Researcher: The target is a calcium-binding protein from Nostocales, possibly a single domain of it: MTTEYYTGTSGDDYFNYTGPNNLYAQGLGGNDFIWGNNGRDIIYGNEGNDTLKGYLGDDLLYGGAGDDILNGFGSGVEYDDLYGGEGADTFVLGDASGAFYKGAGNSLGYAAIWDFDWTQGDKIQVFGSANDYTLKSYPNIGDSGVVDIYYKGDRIGLVNNTANVIISQDFIFV

The starting design is a 66-residue minibinder: QPEALEALFDGFPERFPDEEELLRPYRRFKDAIEEFRDNPEDEEAFFELREKLHRILDYLLDFMDR

Backbone model:
């Protein structure tokens, strides 16, 4: 397996990788759109308001500075690692078509959010309504706690840096 | 990054001294961190680290949910 490399410009870029390899991508400046494909992708938005999609595979998405949108989900079983960075970032765990990662069971997939910061306006985008979700908070795991996110009994997300996630304040329903 | 990942499991052997279903994947995660630290540009070491990380997280979260 080889890695395809992409480096954008200081302006707004659009890159949709359609090859079979893992993608290593950097948007640099500007408001960028970077889509991976079926590989285990590493995607950096860098500066600007970026939209990053990993699709299939266990992806690592770094928003960077600015208000970024991070969507690791493809279909099937996958574990995606999401870092928003600075700014008001959106971690996408669902869209109008439904909740992501659902049906994977106890051990099969989720989005891991590593730097959720509600004081910067970070949000978690999910499908449906608040009644579809259960949060389990573990304040004694790690330095600052962890929140486990369930959609109708299926784990779909994990916030790894805080035990303080509040559905009415931190979620966006679509 | 490796330091932040290790912090999630600080005190793990002391907190779960007889829980081999947690300690075995924990030790594998620690091995993967050391391999990555020794070979930080090795893609396979990076993938192994991420795989072992998510394995121990799965076991830990399931254990805590019991």

What is the site like?

Modeller: It consists of strands and loops. The target offers aromatic residues such as Y79, Y110, W114 and Y138, aliphatic ones such as L60, I141 and L158, and charges including D58, D81 and R155. The structures and binding effects discussed here are model predictions, and experiments might show something different.

Researcher: Each variant is compared with the best design so far, the reference. What does E51R in the binder's helix 3 do?

Modeller: The starting design cannot be placed reliably on the target, so E51 has no assignable partners. The variant is predicted to bind better and becomes the reference. R51 forms a salt bridge with target D58 and lies against target Y79. Reversing the charge probably turns repulsion near that aspartate into attraction.

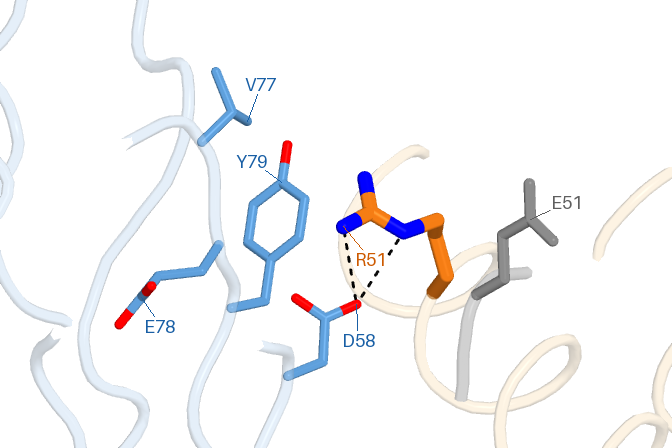
E51R beside target D58 and Y79, with the old side chain gray, the new one orange and target residues blue. Throughout, dashed lines are the polar contacts of just the one model drawn; the description keeps to bonds found in a majority of the models.

Researcher: What about L57A/D58N on the same helix?

Modeller: Binder L57 rests on target L158. The binder's own D58 hydrogen-bonds to target Y79 and S107, touches Y110 and pairs with R155. This variant is predicted to bind worse, so neither substitution stays. It has no dependable placement. Lost hydrophobic bulk or the lost charge could be responsible, but the pair does not separate them.

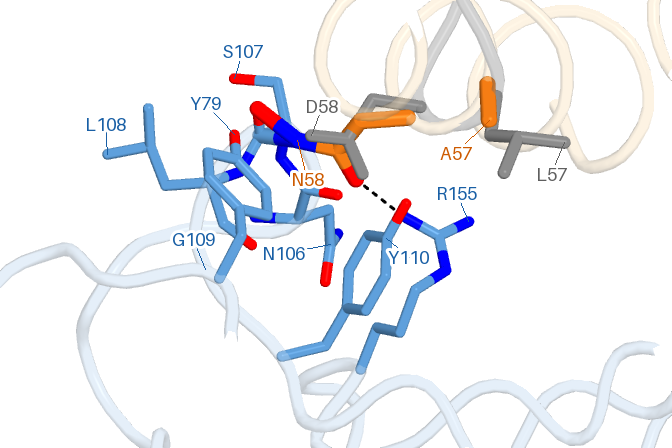
L57A/D58N with target Y79, S107, Y110 and R155.

Researcher: And A7N, in helix 1?

Modeller: Binder A7 has no consistent contact with the target. Predicted binding is about the same, and the reference stands. N7 only grazes target G142 and D143, probably too lightly to matter.

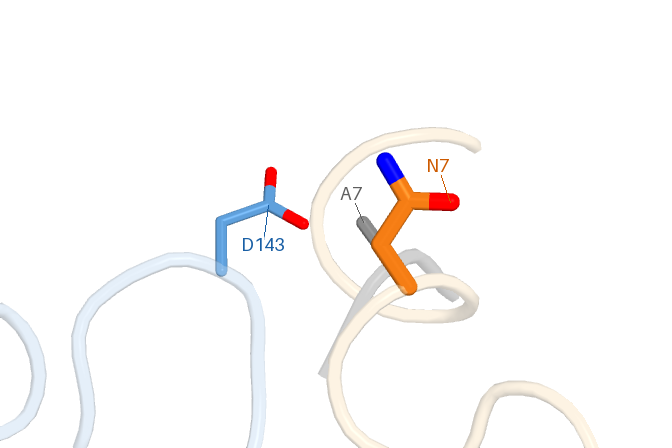
A7N near target D143.

Researcher: How does L57I fare?

Modeller: Binder L57 sits against target L158. With isoleucine, the design is predicted to bind worse, so leucine stays. The binding arrangement becomes uncertain. The two side chains are equal in size, which suggests that shape matters: isoleucine branches closer to the backbone and also suits a helix less well.

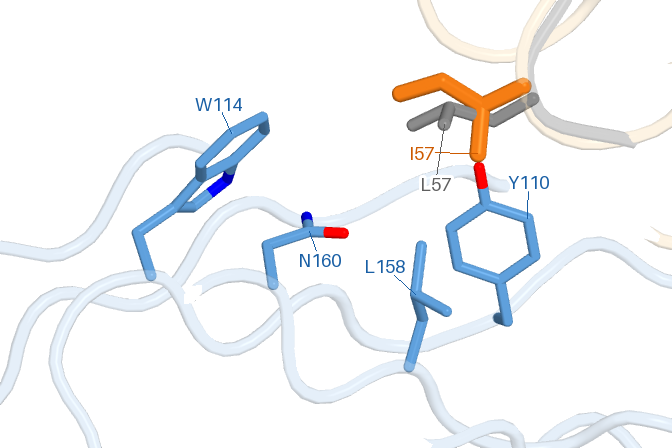
L57I among target Y110, W114, L158 and N160.

Researcher: What happens with R50F?

Modeller: Binder R50, in helix 3, lies against target D81, forms a salt bridge with it and hydrogen-bonds to target Y83. The variant is predicted to bind far worse and is dropped. No reliable complex emerges. Phenylalanine supplies neither charge nor side-chain hydrogen bonds, so it likely removes a polar anchor.

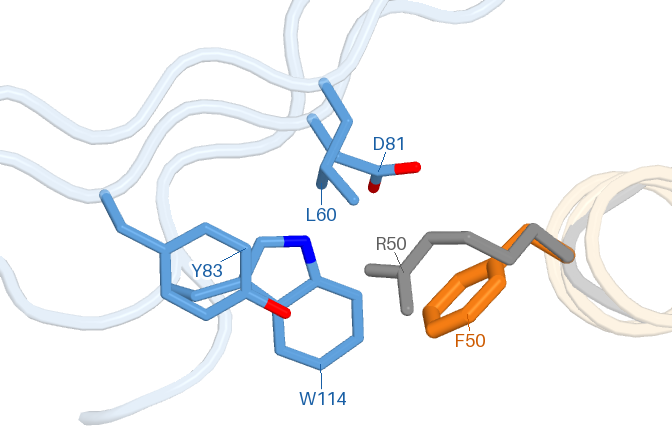
R50F laid onto the earlier design's pose, with target L60, D81, Y83 and W114.

Researcher: What about D58S in the binder?

Modeller: That aspartate contacts target Y79, S107 and Y110 and has the salt bridge to R155. The serine variant is predicted to bind better and is carried forward. S58 simply rests against target S107, while binder L61 gains contact with target V146. A smaller residue may let the helix settle differently, though the contacts do not fully explain why giving up those polar bonds helps.

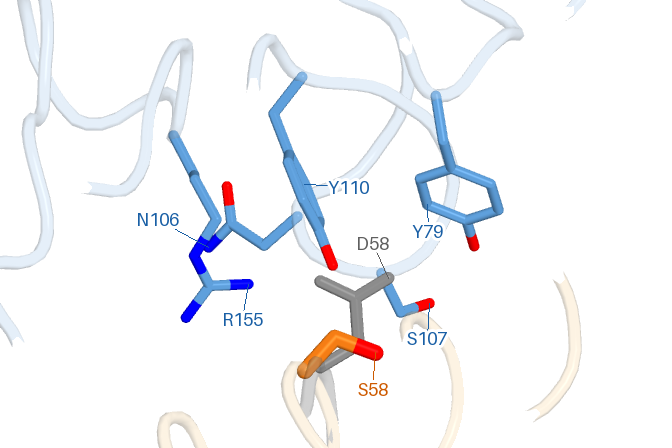
Binder D58S with target Y79, S107, Y110 and R155.

Researcher: What does A4R do?

Modeller: Binder A4, in helix 1, has no lasting partner on the target. Predicted binding is essentially unchanged, so alanine remains. R4 finds no steady partner either. Elsewhere, binder M64 picks up target I141 without evident benefit.

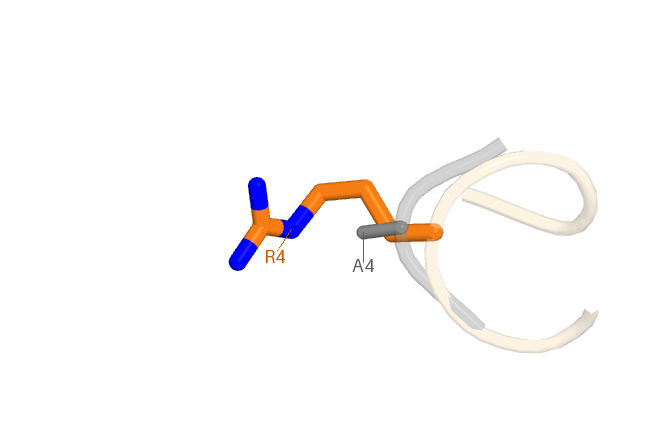
A4R, with no target residue close enough to be drawn.

Researcher: And R51K?

Modeller: Binder R51 pairs with target D58 and leans on Y79. The variant is predicted to bind about as well, and the reference keeps arginine. K51 only brushes those two residues, while binder E43 gains a hydrogen bond to target N22. Having a positive charge here in place of glutamate may matter more than the exact contacts.

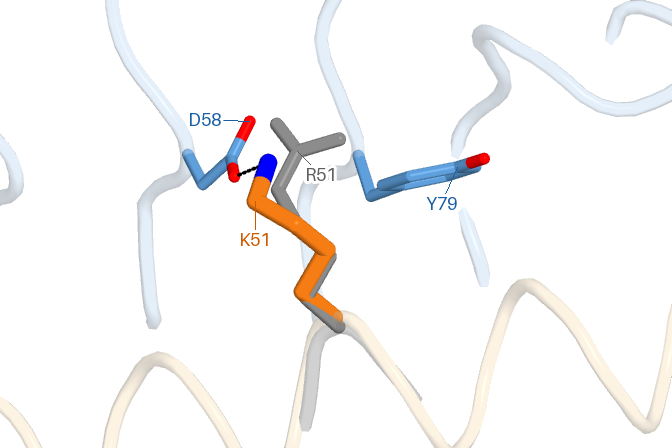
R51K beside target D58 and Y79.

Researcher: How does L8Y compare?

Modeller: Binder L8, in helix 1, touches target W114. With tyrosine the design is predicted to bind better, making it the new reference. Y8 lies against target I141 and G142, and binder M64 also gains I141. The longer aromatic side chain plausibly helps by reaching this target loop.

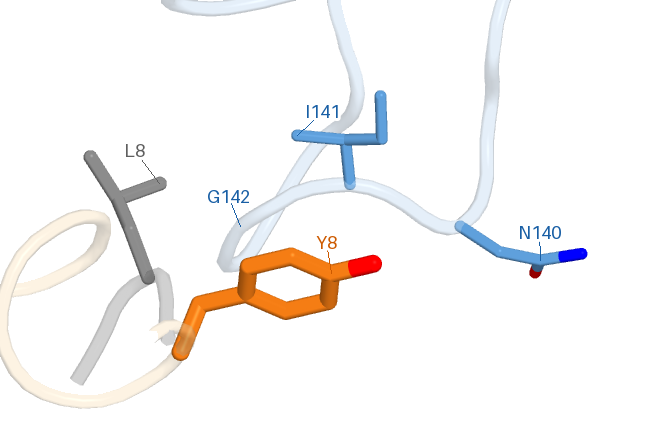
L8Y with the old binder laid onto the new pose, beside target N140, I141 and G142.

Researcher: What about L60F in the binder's helix 3?

Modeller: Binder L60 rests on target I141. The prediction is about level, so leucine stays. F60 touches the same residue. Binder S58 gains target Y110, but binder M64 loses target Y138 and I141, so the changes may cancel.

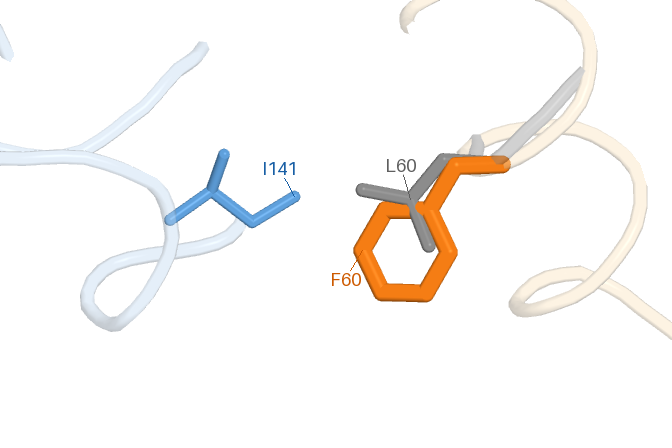
Binder L60F beside target I141.

Researcher: And its neighbour, L61Y?

Modeller: Binder L61 nestles among target Y138, V146 and L158. This variant is predicted to bind far worse and is set aside. It can no longer be positioned with confidence. That hydrophobic patch probably lacks room for a larger ring carrying a polar hydroxyl.

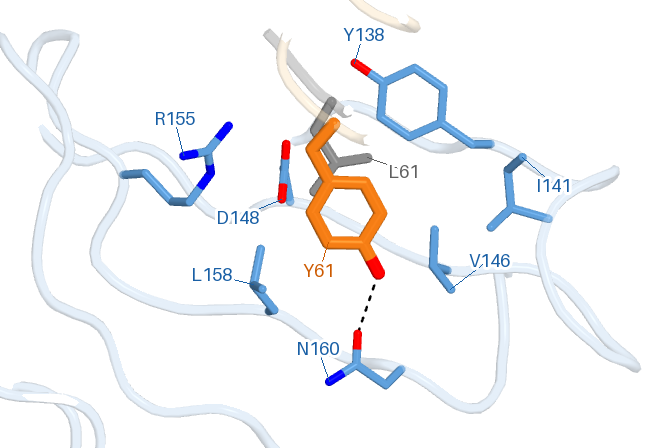
L61Y among target residues including Y138, V146 and L158.

Researcher: What does M64A do?

Modeller: Binder M64, near the end of helix 3, contacts target Y138 and I141. The alanine variant is predicted to bind worse and is not kept. A64 reaches only Y138. Binder L5, Y8 and S58 also lose their contacts with target W114, I141 and S107, respectively. Bulk here seems to help seat both helices.

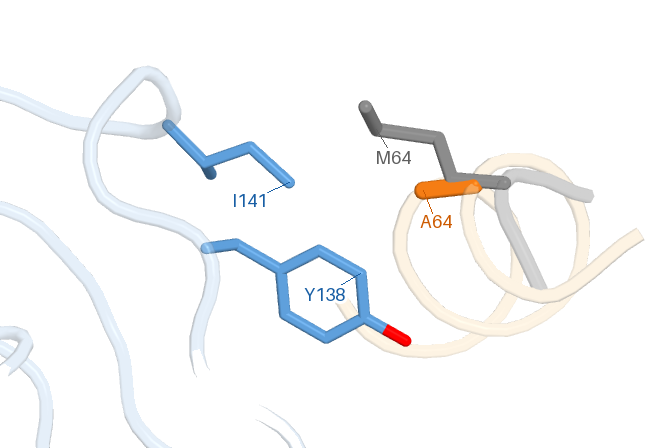
M64A beside target Y138 and I141.

Researcher: How about L53F/M64L?

Modeller: In helix 3, binder L53 touches target W114, while M64 spans target Y138 and I141. The pair is predicted to bind better, and both substitutions enter the reference. F53 and L64 keep those same partners. Binder Y8 gains target W114 and V146, plus a hydrogen bond to the backbone of target N160, while binder L60 loosens from I141. The hydrophobic surfaces may fit together better, but neither substitution can be credited alone.

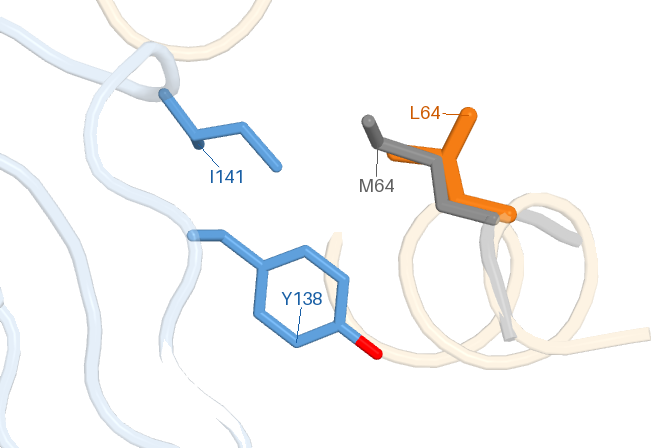
M64L beside target Y138 and I141.

Researcher: What does binder L60F do in this background?

Modeller: Binder L60 now only skims target I141. Predicted binding hardly moves, and the reference holds. F60 makes fuller contact with I141, but binder Y8 loses its packing against target W114, V146 and N160. As before, phenylalanine here appears to trade one set of contacts for another.

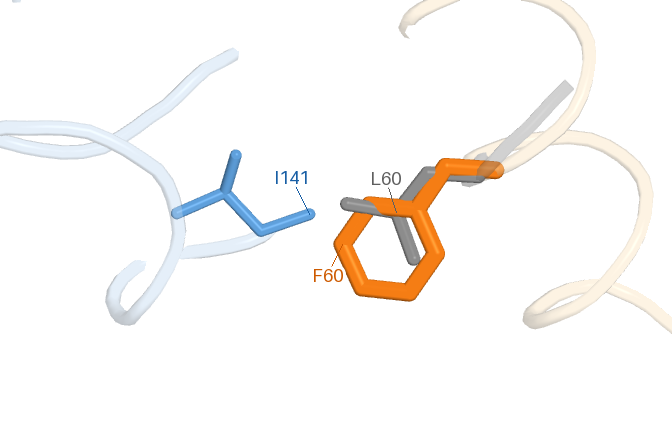
Binder L60F with target I141.

Researcher: And A7L?

Modeller: Binder A7 lightly touches target G142 and D143. The variant is predicted to bind much the same, so alanine stays. L7 touches them just as lightly, and binder E43 loses its packing against target T3. With asparagine also neutral, this position looks peripheral.

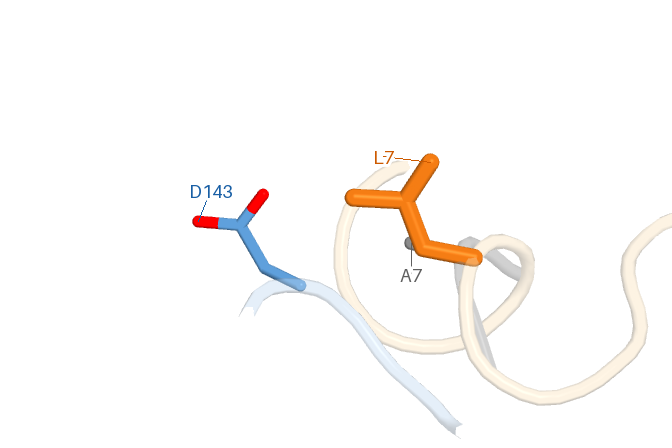
A7L near target D143.

Researcher: What about A4R/L60F together?

Modeller: Binder A4 has no stable target contact, and binder L60 grazes target I141. There is no clear change in predicted binding, and neither substitution is adopted. R4 now forms a salt bridge with target D143 and F60 rests on I141, but binder Y8 again loses packing against target W114, V146 and N160. Those losses may offset the gains, and a salt bridge at the edge of an interface often contributes little.

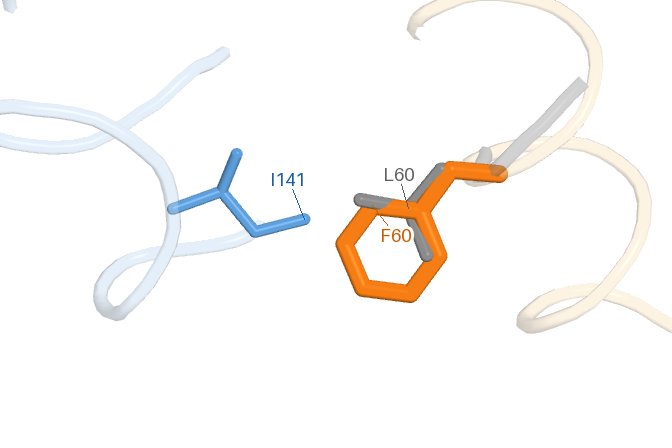
Binder L60F, from A4R/L60F, beside target I141.

Researcher: How does H54Y fare?

Modeller: Binder H54, in helix 3, lies against target Y79 and Y110 and hydrogen-bonds to D81 and Y110, with a backbone hydrogen bond to Y110 as well. The variant is predicted to bind far worse, so histidine remains. Y54 touches target Y79, D81, Y110, A112 and W114, hydrogen-bonds to D81 and W114, and keeps the backbone bond. Binder S58 gains a hydrogen bond to target Y110, but binder E43, R50 and R55 lose packing against target T3, L60 and Y79, respectively. The larger ring may make its own contacts at the cost of displacing the rest of the helix.

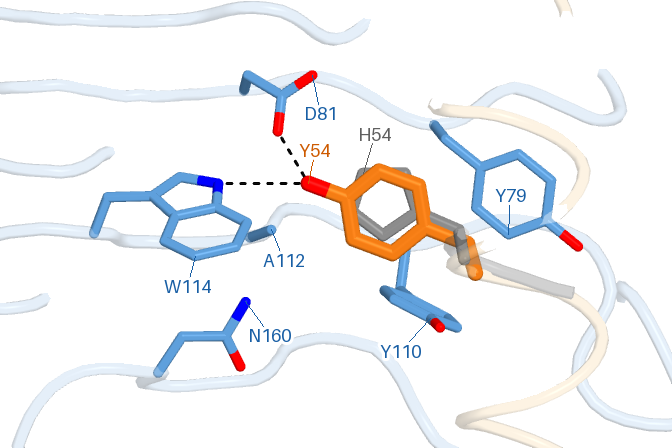
H54Y among target Y79, D81, Y110, A112 and W114.

Researcher: And L5R?

Modeller: Binder L5, in helix 1, rests on target W114. With arginine the design is predicted to bind worse, and leucine is retained. R5 still touches W114, and binder R50 gains a hydrogen bond to the backbone of target D59. However, binder Y8 loses packing against target V146 and N160, as does binder E43 against target T3. A charge may unsettle the hydrophobic cluster around the tryptophan.

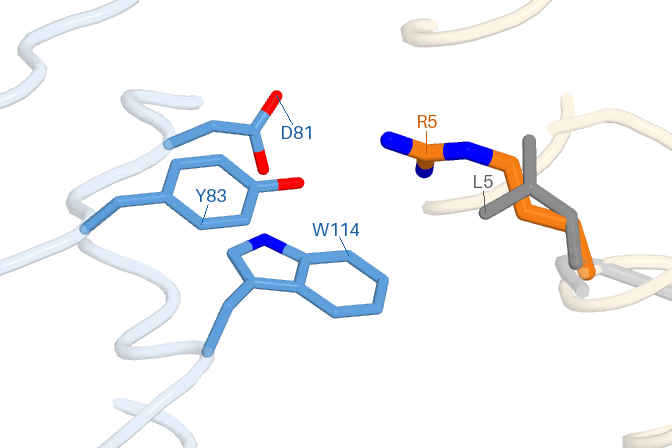
L5R with target D81, Y83 and W114.

Researcher: Which design is best overall?

Modeller: The one carrying L8Y/E51R/L53F/D58S/M64L. It has a confidently modelled interface and is predicted to bind far better than the start. Its sequence is: QPEALEAYFDGFPERFPDEEELLRPYRRFKDAIEEFRDNPEDEEAFFELRRKFHRILSYLLDFLDR

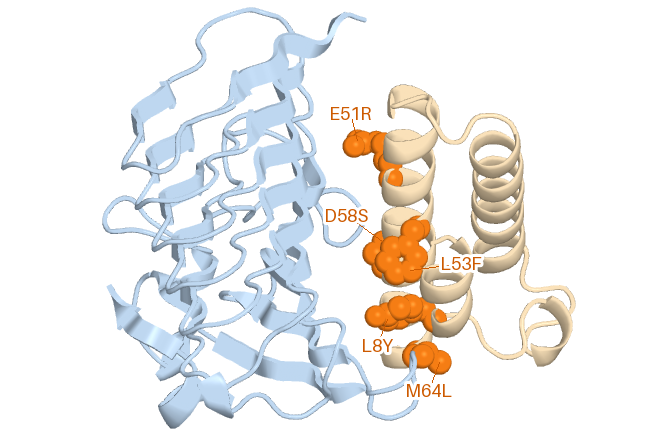
The final complex, with the target pale blue, the binder pale orange and side chains that differ from the start as orange spheres.

Researcher: What does this target want from a binder?

Modeller: The predictions favor a long helix with a polar centre and closely fitted hydrophobic residues alongside. Binder R50 and H54 engage target D81 and nearby tyrosines, and position 51 suits arginine or lysine facing target D58. At binder position 58, a small serine is favored over aspartate.

For packing, they favor binder L57 and L61 against target L158, and a substantial hydrophobic residue at 64 against target Y138 and I141. Binder L5, Y8 and F53 gather around target W114, with Y8 also reaching the I141 loop. Binder F46 and F47 cover target L60, while binder E44, D62 and D65 pair with target R40, R155 and K136, though no variant tests these positions.

The predictions argue against phenylalanine at binder position 50, tyrosine at 54 or 61, glutamate at 51, isoleucine at 57, alanine at 64 and arginine at 5. The substitutions at 4, 7 and 60 make little difference, so an added contact is best judged alongside what the rest of the interface loses.